# Tuning a nanobody against a PKD/chitinase domain protein

The target is a PKD/chitinase domain-containing protein from Chloroflexota: MPNGDKFGIGDEVKVIIRVSDPDGVKLFKWGVFTQNNVAVEGGDRNCGNATECGIDEEFEAVLEGTFQVGVEAEDANGKRTIETKQIYVG

The starting nanobody, numbered sequentially along its chain: EVQLVESGGGLVQAGGSLRLSCAASGRKFSLYDMGWFRQAPGKERTFVARIDSGGSSTYYADSVKGRFTISRDNAKNTVYLQMNSLKPEDTAIYYCAAWAFFSTSENPDYWGQGTQVTVSS

Co-folded model of the target and the binder:
Amino acid sequence: MPNGDKFGIGDEVKVIIRVSDPDGVKLFKWGVFTQNNVAVEGGDRNCGNATECGIDEEFEAVLEGTFQVGVEAEDANGKRTIETKQIYVG
Amino acid sequence: EVQLVESGGGLVQAGGSLRLSCAASGRKFSLYDMGWFRQAPGKERTFVARIDSGGSSTYYADSVKGRFTISRDNAKNTVYLQMNSLKPEDTAIYYCAAWAFFSTSENPDYWGQGTQVTVSS
Repeated sequence: MPNGDKFGIGDEVKVIIRVSDPDGVKLFKWGVFTQNNVAVEGGDRNCGNATECGIDEEFEAVLEGTFQVGVEAEDANGKRTIETKQIYVG
Repeated sequence: EVQLVESGGGLVQAGGSLRLSCAASGRKFSLYDMGWFRQAPGKERTFVARIDSGGSSTYYADSVKGRFTISRDNAKNTVYLQMNSLKPEDTAIYYCAAWAFFSTSENPDYWGQGTQVTVSS
């Protein structure tokens, strides 16, 4: 998940996500949603119970507005953690 | 927009079975939790079942546990509700519903039009 929170139309938005769990990360998913919760970008990754897992992805900002970026990680025991962050494209 | 269209409702005798389907439109179906709600005549809409976006976790209202099974096919953008051992109390309009996978709200982001299920004695 990028930590920047403001972008312009046409910018490359970097999504840098790192998840860790001493019990092992089974999988995680991520998505970029409009304020009406329409998914515009996203994906998932099978982490194979590694104790650390992550992605470095980029997408082009093509719509202005406020977006929610969500990340959900599931550990090897089935426990789920969700984090969200807002970004703005203007 | 995410659009949801239910099918498979109908009239069935108590003890019988029905399978409901919900076809979803829109991009990235695999990023939504999906679910079913129902509304009996004169009652408020109530939760029936939810399945996470990846399909591995399911949640049910106590009144349907053991009788109803929710499933999804992400390649077909479809969610299903298998309803077994139906009772007259299951008579309701059944609504397909969707949440962004990170949502903790009890209120779905999107609803279908509903399909009628009637269980006769």

Every structure and every effect on binding here is a computational prediction, not a measurement.

## CDR3 and CDR1 around the target's F33

Which way does A100P, in the binder's CDR3, shift predicted affinity? Neither way; it is likely unchanged. Proline rests against the target's F33 and N37 just as alanine does, so either compact residue seems to fit. The starting design remains the running best.

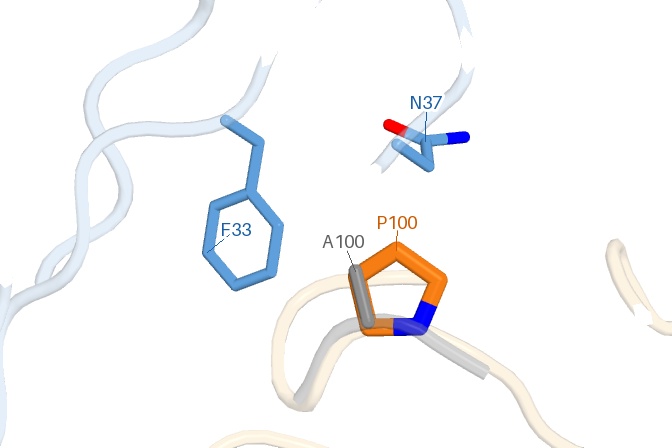
A100P beside target F33 and N37, with the old side chain in gray, the new one in orange and target residues in blue. Throughout, dashed lines are the polar contacts of just the one model drawn; a bond that most other predictions lack is treated as absent in the text.

Is the CDR1 variant R27Y+L31W a poorer predicted binder than the running best? Yes, far poorer. Binder R27 originally hydrogen-bonds to the backbone of target V40, while L31 lies against target F33, A39 and G42. The variant cannot be placed reliably on the target. Tryptophan may be too bulky here, but either substitution could be responsible.

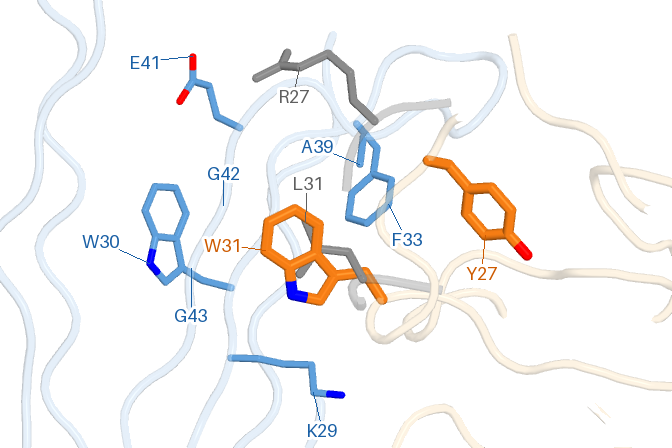
R27Y+L31W with target K29, F33, A39 and E41.

Would ordering A100P+E106D give me a better binder? No, the prediction is an equivalent one. Proline again keeps alanine's contacts, and neither acid at CDR3 position 106 touches the target consistently. Neither substitution is kept.

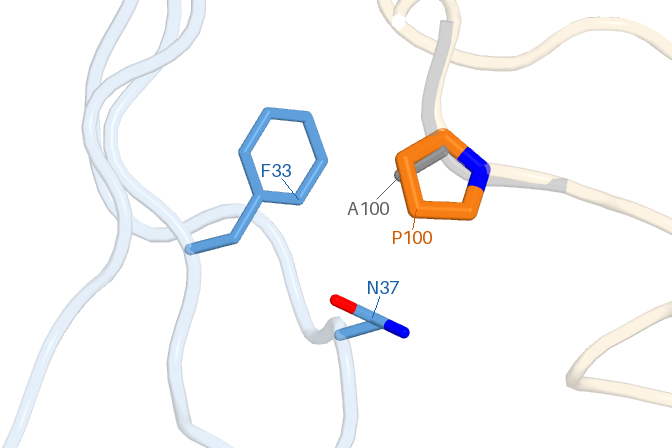
A100P next to target F33 and N37.

If Y32F+Y110F were the only difference from the running best, would predicted binding stay the same? No, it would fall sharply. Binder Y32 touches target F33 and A39 and hydrogen-bonds to the backbone at N37 and A39, while Y110 in CDR3 bonds to the backbone of target N36. Phenylalanine lacks tyrosine's hydroxyl, and losing these loop anchors may be why no convincing complex emerges.

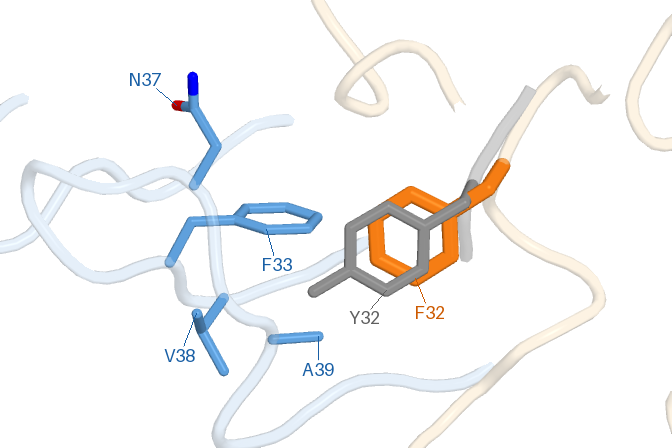
Y32F with target F33, N37, V38 and A39.

True or false: Y32H+F102M strengthens predicted binding? False; it gets much weaker. Again the binding position is uncertain. Histidine may be too short to make Y32's backbone bonds, and methionine replaces a CDR3 ring that covers target F33, Q68, G70 and T84. The two effects cannot be separated.

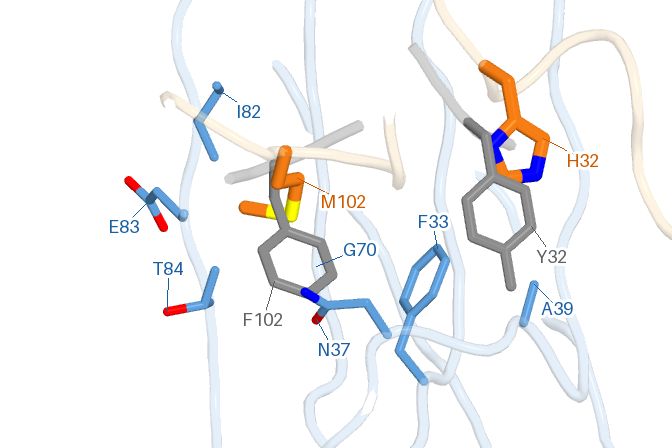
Y32H+F102M among target F33, N37, A39, G70 and T84.

## CDR2 and the target's K29

In which direction does S53D+G54F move predicted affinity? Upward. Binder S53 hydrogen-bonds to target K29, whereas D53 forms a salt bridge with it and bonds to it through its own backbone, despite sitting near the like-charged target E72. G54 only grazes K29, but F54 spreads across target L27, K29, E72 and R80, whose long side chains offer carbon surface to a ring. Both changes plausibly help, and the pair becomes the running best.

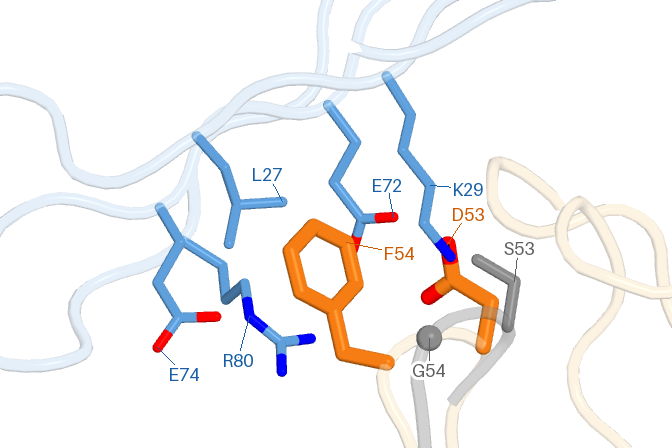
S53D+G54F with target L27, K29, E72 and R80.

Does F54G+A100P make a poorer predicted binder than the running best? Yes, much poorer. Glycine gives up all the ring's contacts, and binder S56 loses its hydrogen bond to target R80. Proline keeps its usual neighbours and was neutral earlier, which points to the missing ring as the cause.

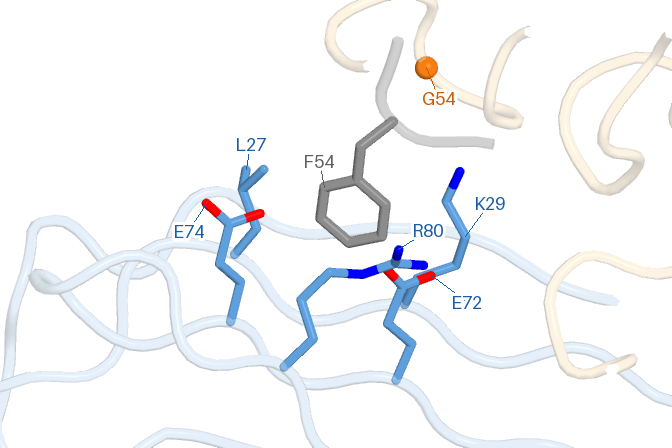
F54G with target L27, K29, E72 and R80.

## CDR1 and CDR3 along target residues 36 to 44

Should I expect a better binder if I order A100P+Y110F? No, an equivalent one, so the running best stands. Binder F110 trades the hydrogen bond to target N36 for packing against N37 and V38, while P100 sits as alanine does. This hydroxyl looks dispensable, suggesting that Y32F was the costlier half of Y32F+Y110F.

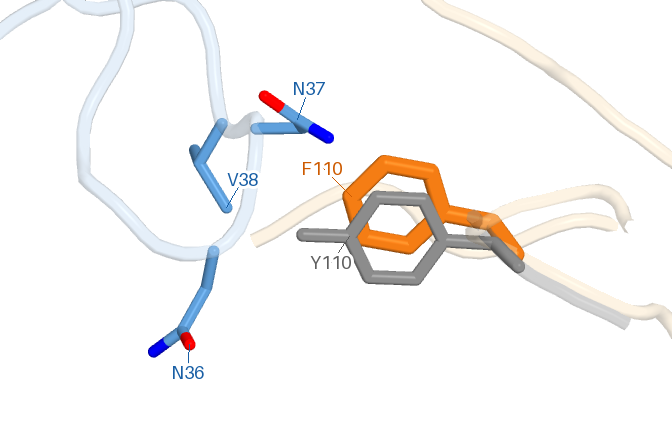
Y110F beside target N36, N37 and V38.

With L31V as the only change, would predicted binding hold steady? No, it would drop steeply. In the running best, binder L31 touches both K29 and F33 on the target, but the shorter valine reaches only F33. Leucine's length and shape seem to matter for spanning the two.

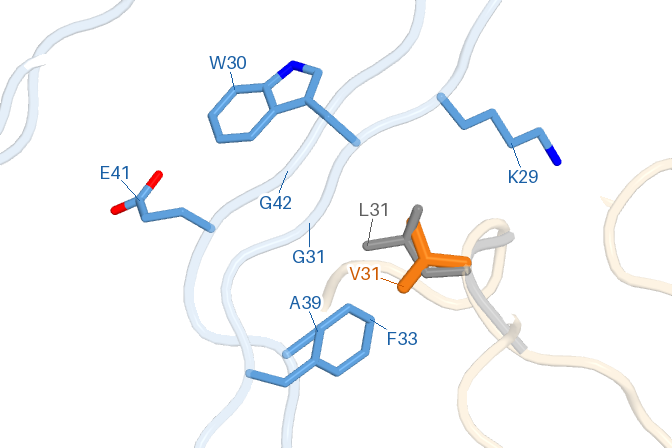
L31V with target K29, G31 and F33.

True or false: K28F improves predicted binding? True. Binder K28 lies along target A39, E41 and G42 and hydrogen-bonds to the G42 backbone. Phenylalanine gives up that bond but covers all three residues plus V40. A flat ring probably suits this stretch of exposed backbone better than a flexible lysine. K28F joins the running best.

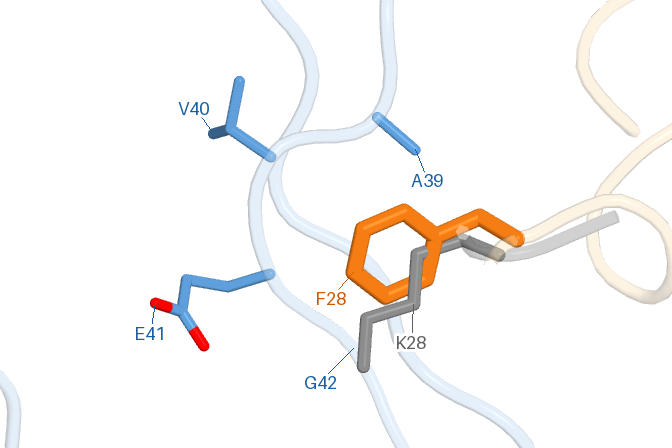
K28F against target A39, V40, E41 and G42.

Where does S30D+Y110W take predicted affinity? Far downward. Binder D30 keeps serine's backbone hydrogen bond to target K29 but brings a negative charge close to target D44. W110 leans on target N37 without the bond that Y110 now makes to its backbone, and binder Y32, A100 and F101 each lose some packing. Repulsion, bulk or both could be at work.

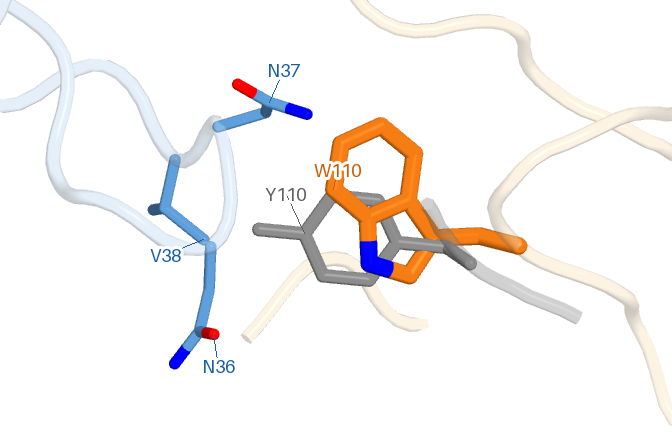
Y110W next to target N36, N37 and V38.

## Binder positions 28 and 54 and their neighbours

Is F28Y+F54W predicted to bind more poorly than the running best? No, about equally. Binder Y28 covers the same four target residues as phenylalanine. W54 keeps most of the old ring's contacts, dropping one with target E74 and adding a hydrogen bond to E72. Both sites appear to accept other aromatics, but the phenylalanines stay.

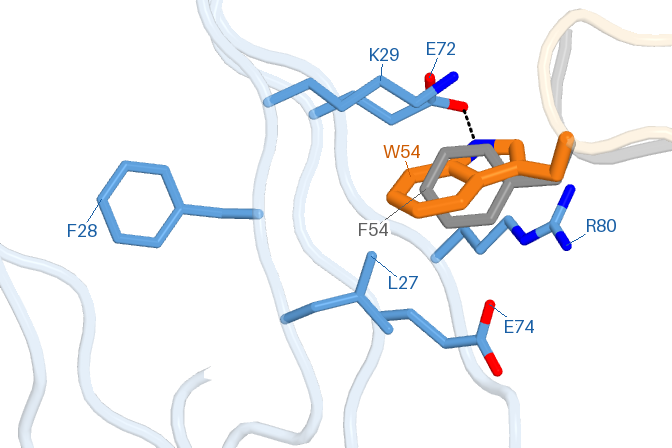
F54W with target L27, K29, E72, E74 and R80.

Would an order for F28A+F54G get me a better binder? No, it is predicted to be worse. Binder A28 only brushes target A39, G54 makes no lasting contact, and D53 loses its backbone bond to target K29. Lost packing is the likely cause, though the contacts do not explain why this drop is milder than that of F54G+A100P.

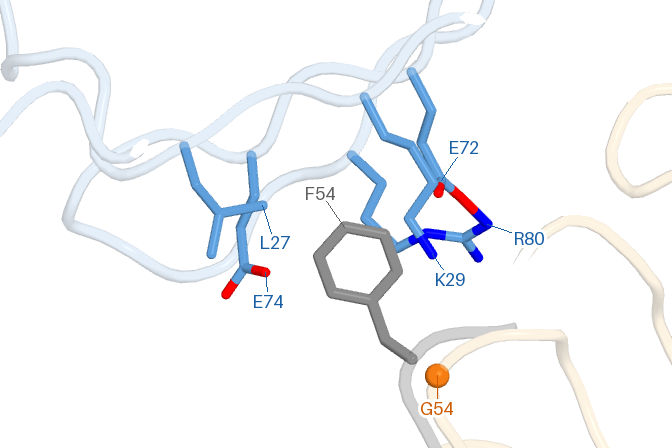
F54G beside target L27, K29, E72 and R80.

If only F28L+D53E set a variant apart, would predicted binding be the same? No, it would decrease. Binder L28 covers target A39 through E41 but misses G42. The longer E53 still touches target K29, yet loses both the salt bridge and the backbone bond while staying near target E72. Either loss could matter, and keeping the charge at 53 does not guarantee the pairing.

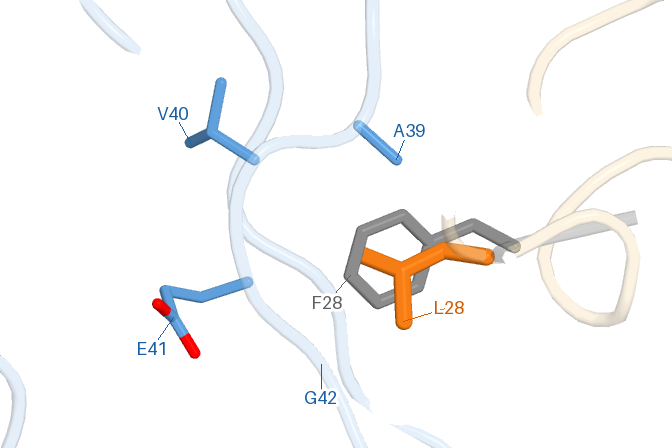
F28L along target A39, V40, E41 and G42.

True or false: S30Y+Y110S makes predicted binding stronger? True. Binder Y30 retains the backbone bond to target K29, adds packing against K29 and G43, and hydrogen-bonds to the G43 backbone. S110 gives up tyrosine's bond to target N37 and makes no steady contact. The new contacts suggest that Y30 drives the gain, though it is not tested alone. Both substitutions enter the running best.

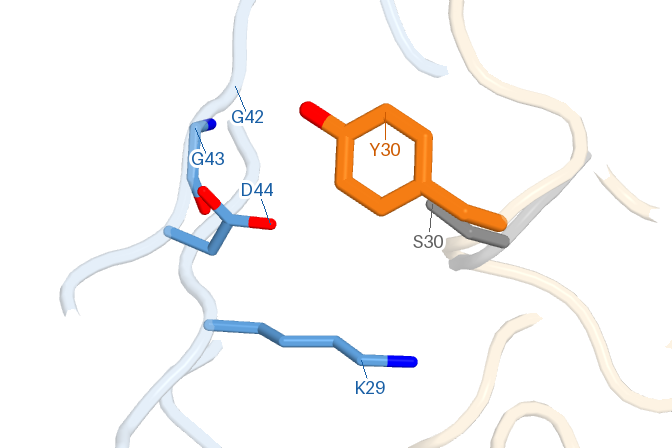
S30Y with target K29, G42, G43 and D44.

## Facing the target's E72 and R80

Which way does R27S+F101K push predicted affinity? Sharply downward. Binder R27 by now only skims target V40 and E41, and serine makes no regular contact. F101 in CDR3 packs against target F33, G70, V71, E72 and I82. Lysine keeps only E72, forming a salt bridge but also approaching the positive target R80. The ion pair probably cannot replace such broad packing.

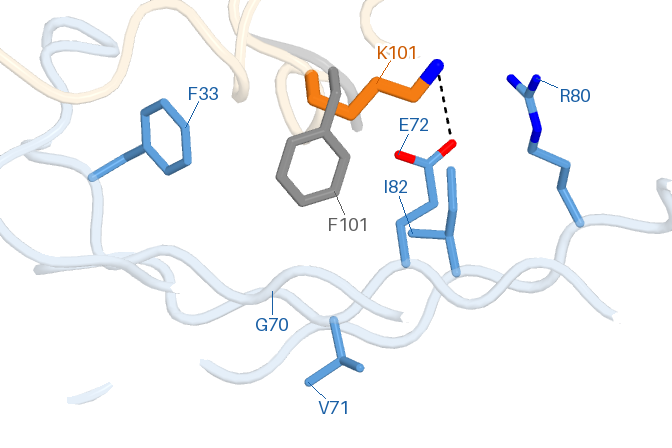
F101K among target F33, G70, V71, E72, R80 and I82.

Is R27N+F101L a poorer predicted binder than the running best? Yes, by a wide margin. Binder N27 has no stable contact, and L101 touches only target E72. Leucine is uncharged, so the common thread with lysine seems to be the missing ring, although position 27 changes in both variants too.

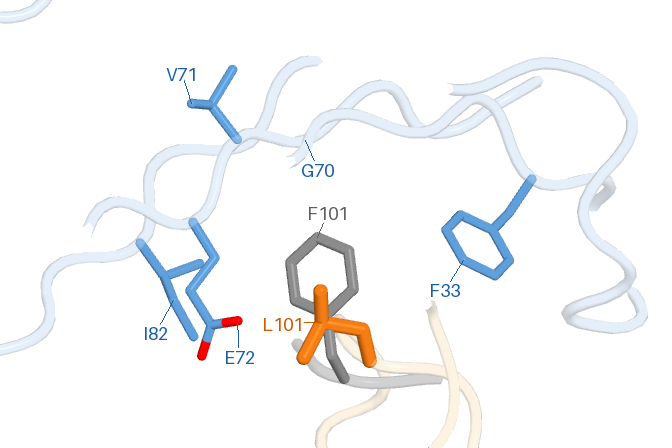
F101L with target F33, G70, V71, E72 and I82.

Would ordering D52E+D53H buy me a better binder? No, a far worse one is expected. Binder E52 preserves the salt bridge to target R80. H53 touches target K29 and hydrogen-bonds to E72, but loses aspartate's salt bridge and backbone bond to K29. As with D53E, that loss is a plausible cause, though the extra length at 52 may contribute.

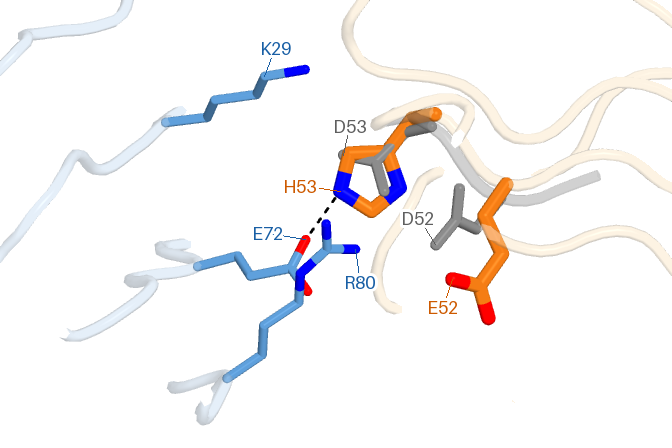
D52E+D53H with target K29, E72 and R80.

## What this target wants

The best design carries K28F+S30Y+S53D+G54F+Y110S. It is predicted to bind far better than the starting nanobody, through a confidently modelled interface.

Its sequence is: EVQLVESGGGLVQAGGSLRLSCAASGRFFYLYDMGWFRQAPGKERTFVARIDDFGSSTYYADSVKGRFTISRDNAKNTVYLQMNSLKPEDTAIYYCAAWAFFSTSENPDSWGQGTQVTVSS

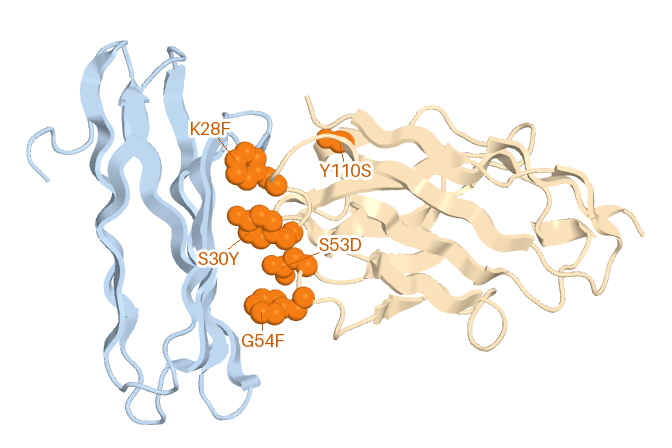
The final complex, with the target in pale blue, the binder in pale orange and side chains that differ from the start as orange spheres.

The predictions favor aromatic rings laid across the target's strands. Binder position 28 takes phenylalanine or tyrosine over target A39 to G42, and position 54 takes phenylalanine or tryptophan over target L27, K29, E72 and R80. Around target F33, they favor keeping the binder's F101, F102 and L31, with a compact alanine or proline at 100.

The favored polar anchors are binder Y30 and Y32, which bond to the target's backbone, and D52 and D53, which pair with target R80 and K29. Binder S56 and D109 also hydrogen-bond to target R80 and N37, but are never varied. Position 110 appears to need no target contact.

The predictions argue against shortening L31, removing the rings at 28, 54 or 101, and replacing Y32 or D53. They also suggest caution with tryptophan at 31 or 110 and with an acid at 30, near target D44. Most of these warnings come from paired substitutions, with only L31V tested alone.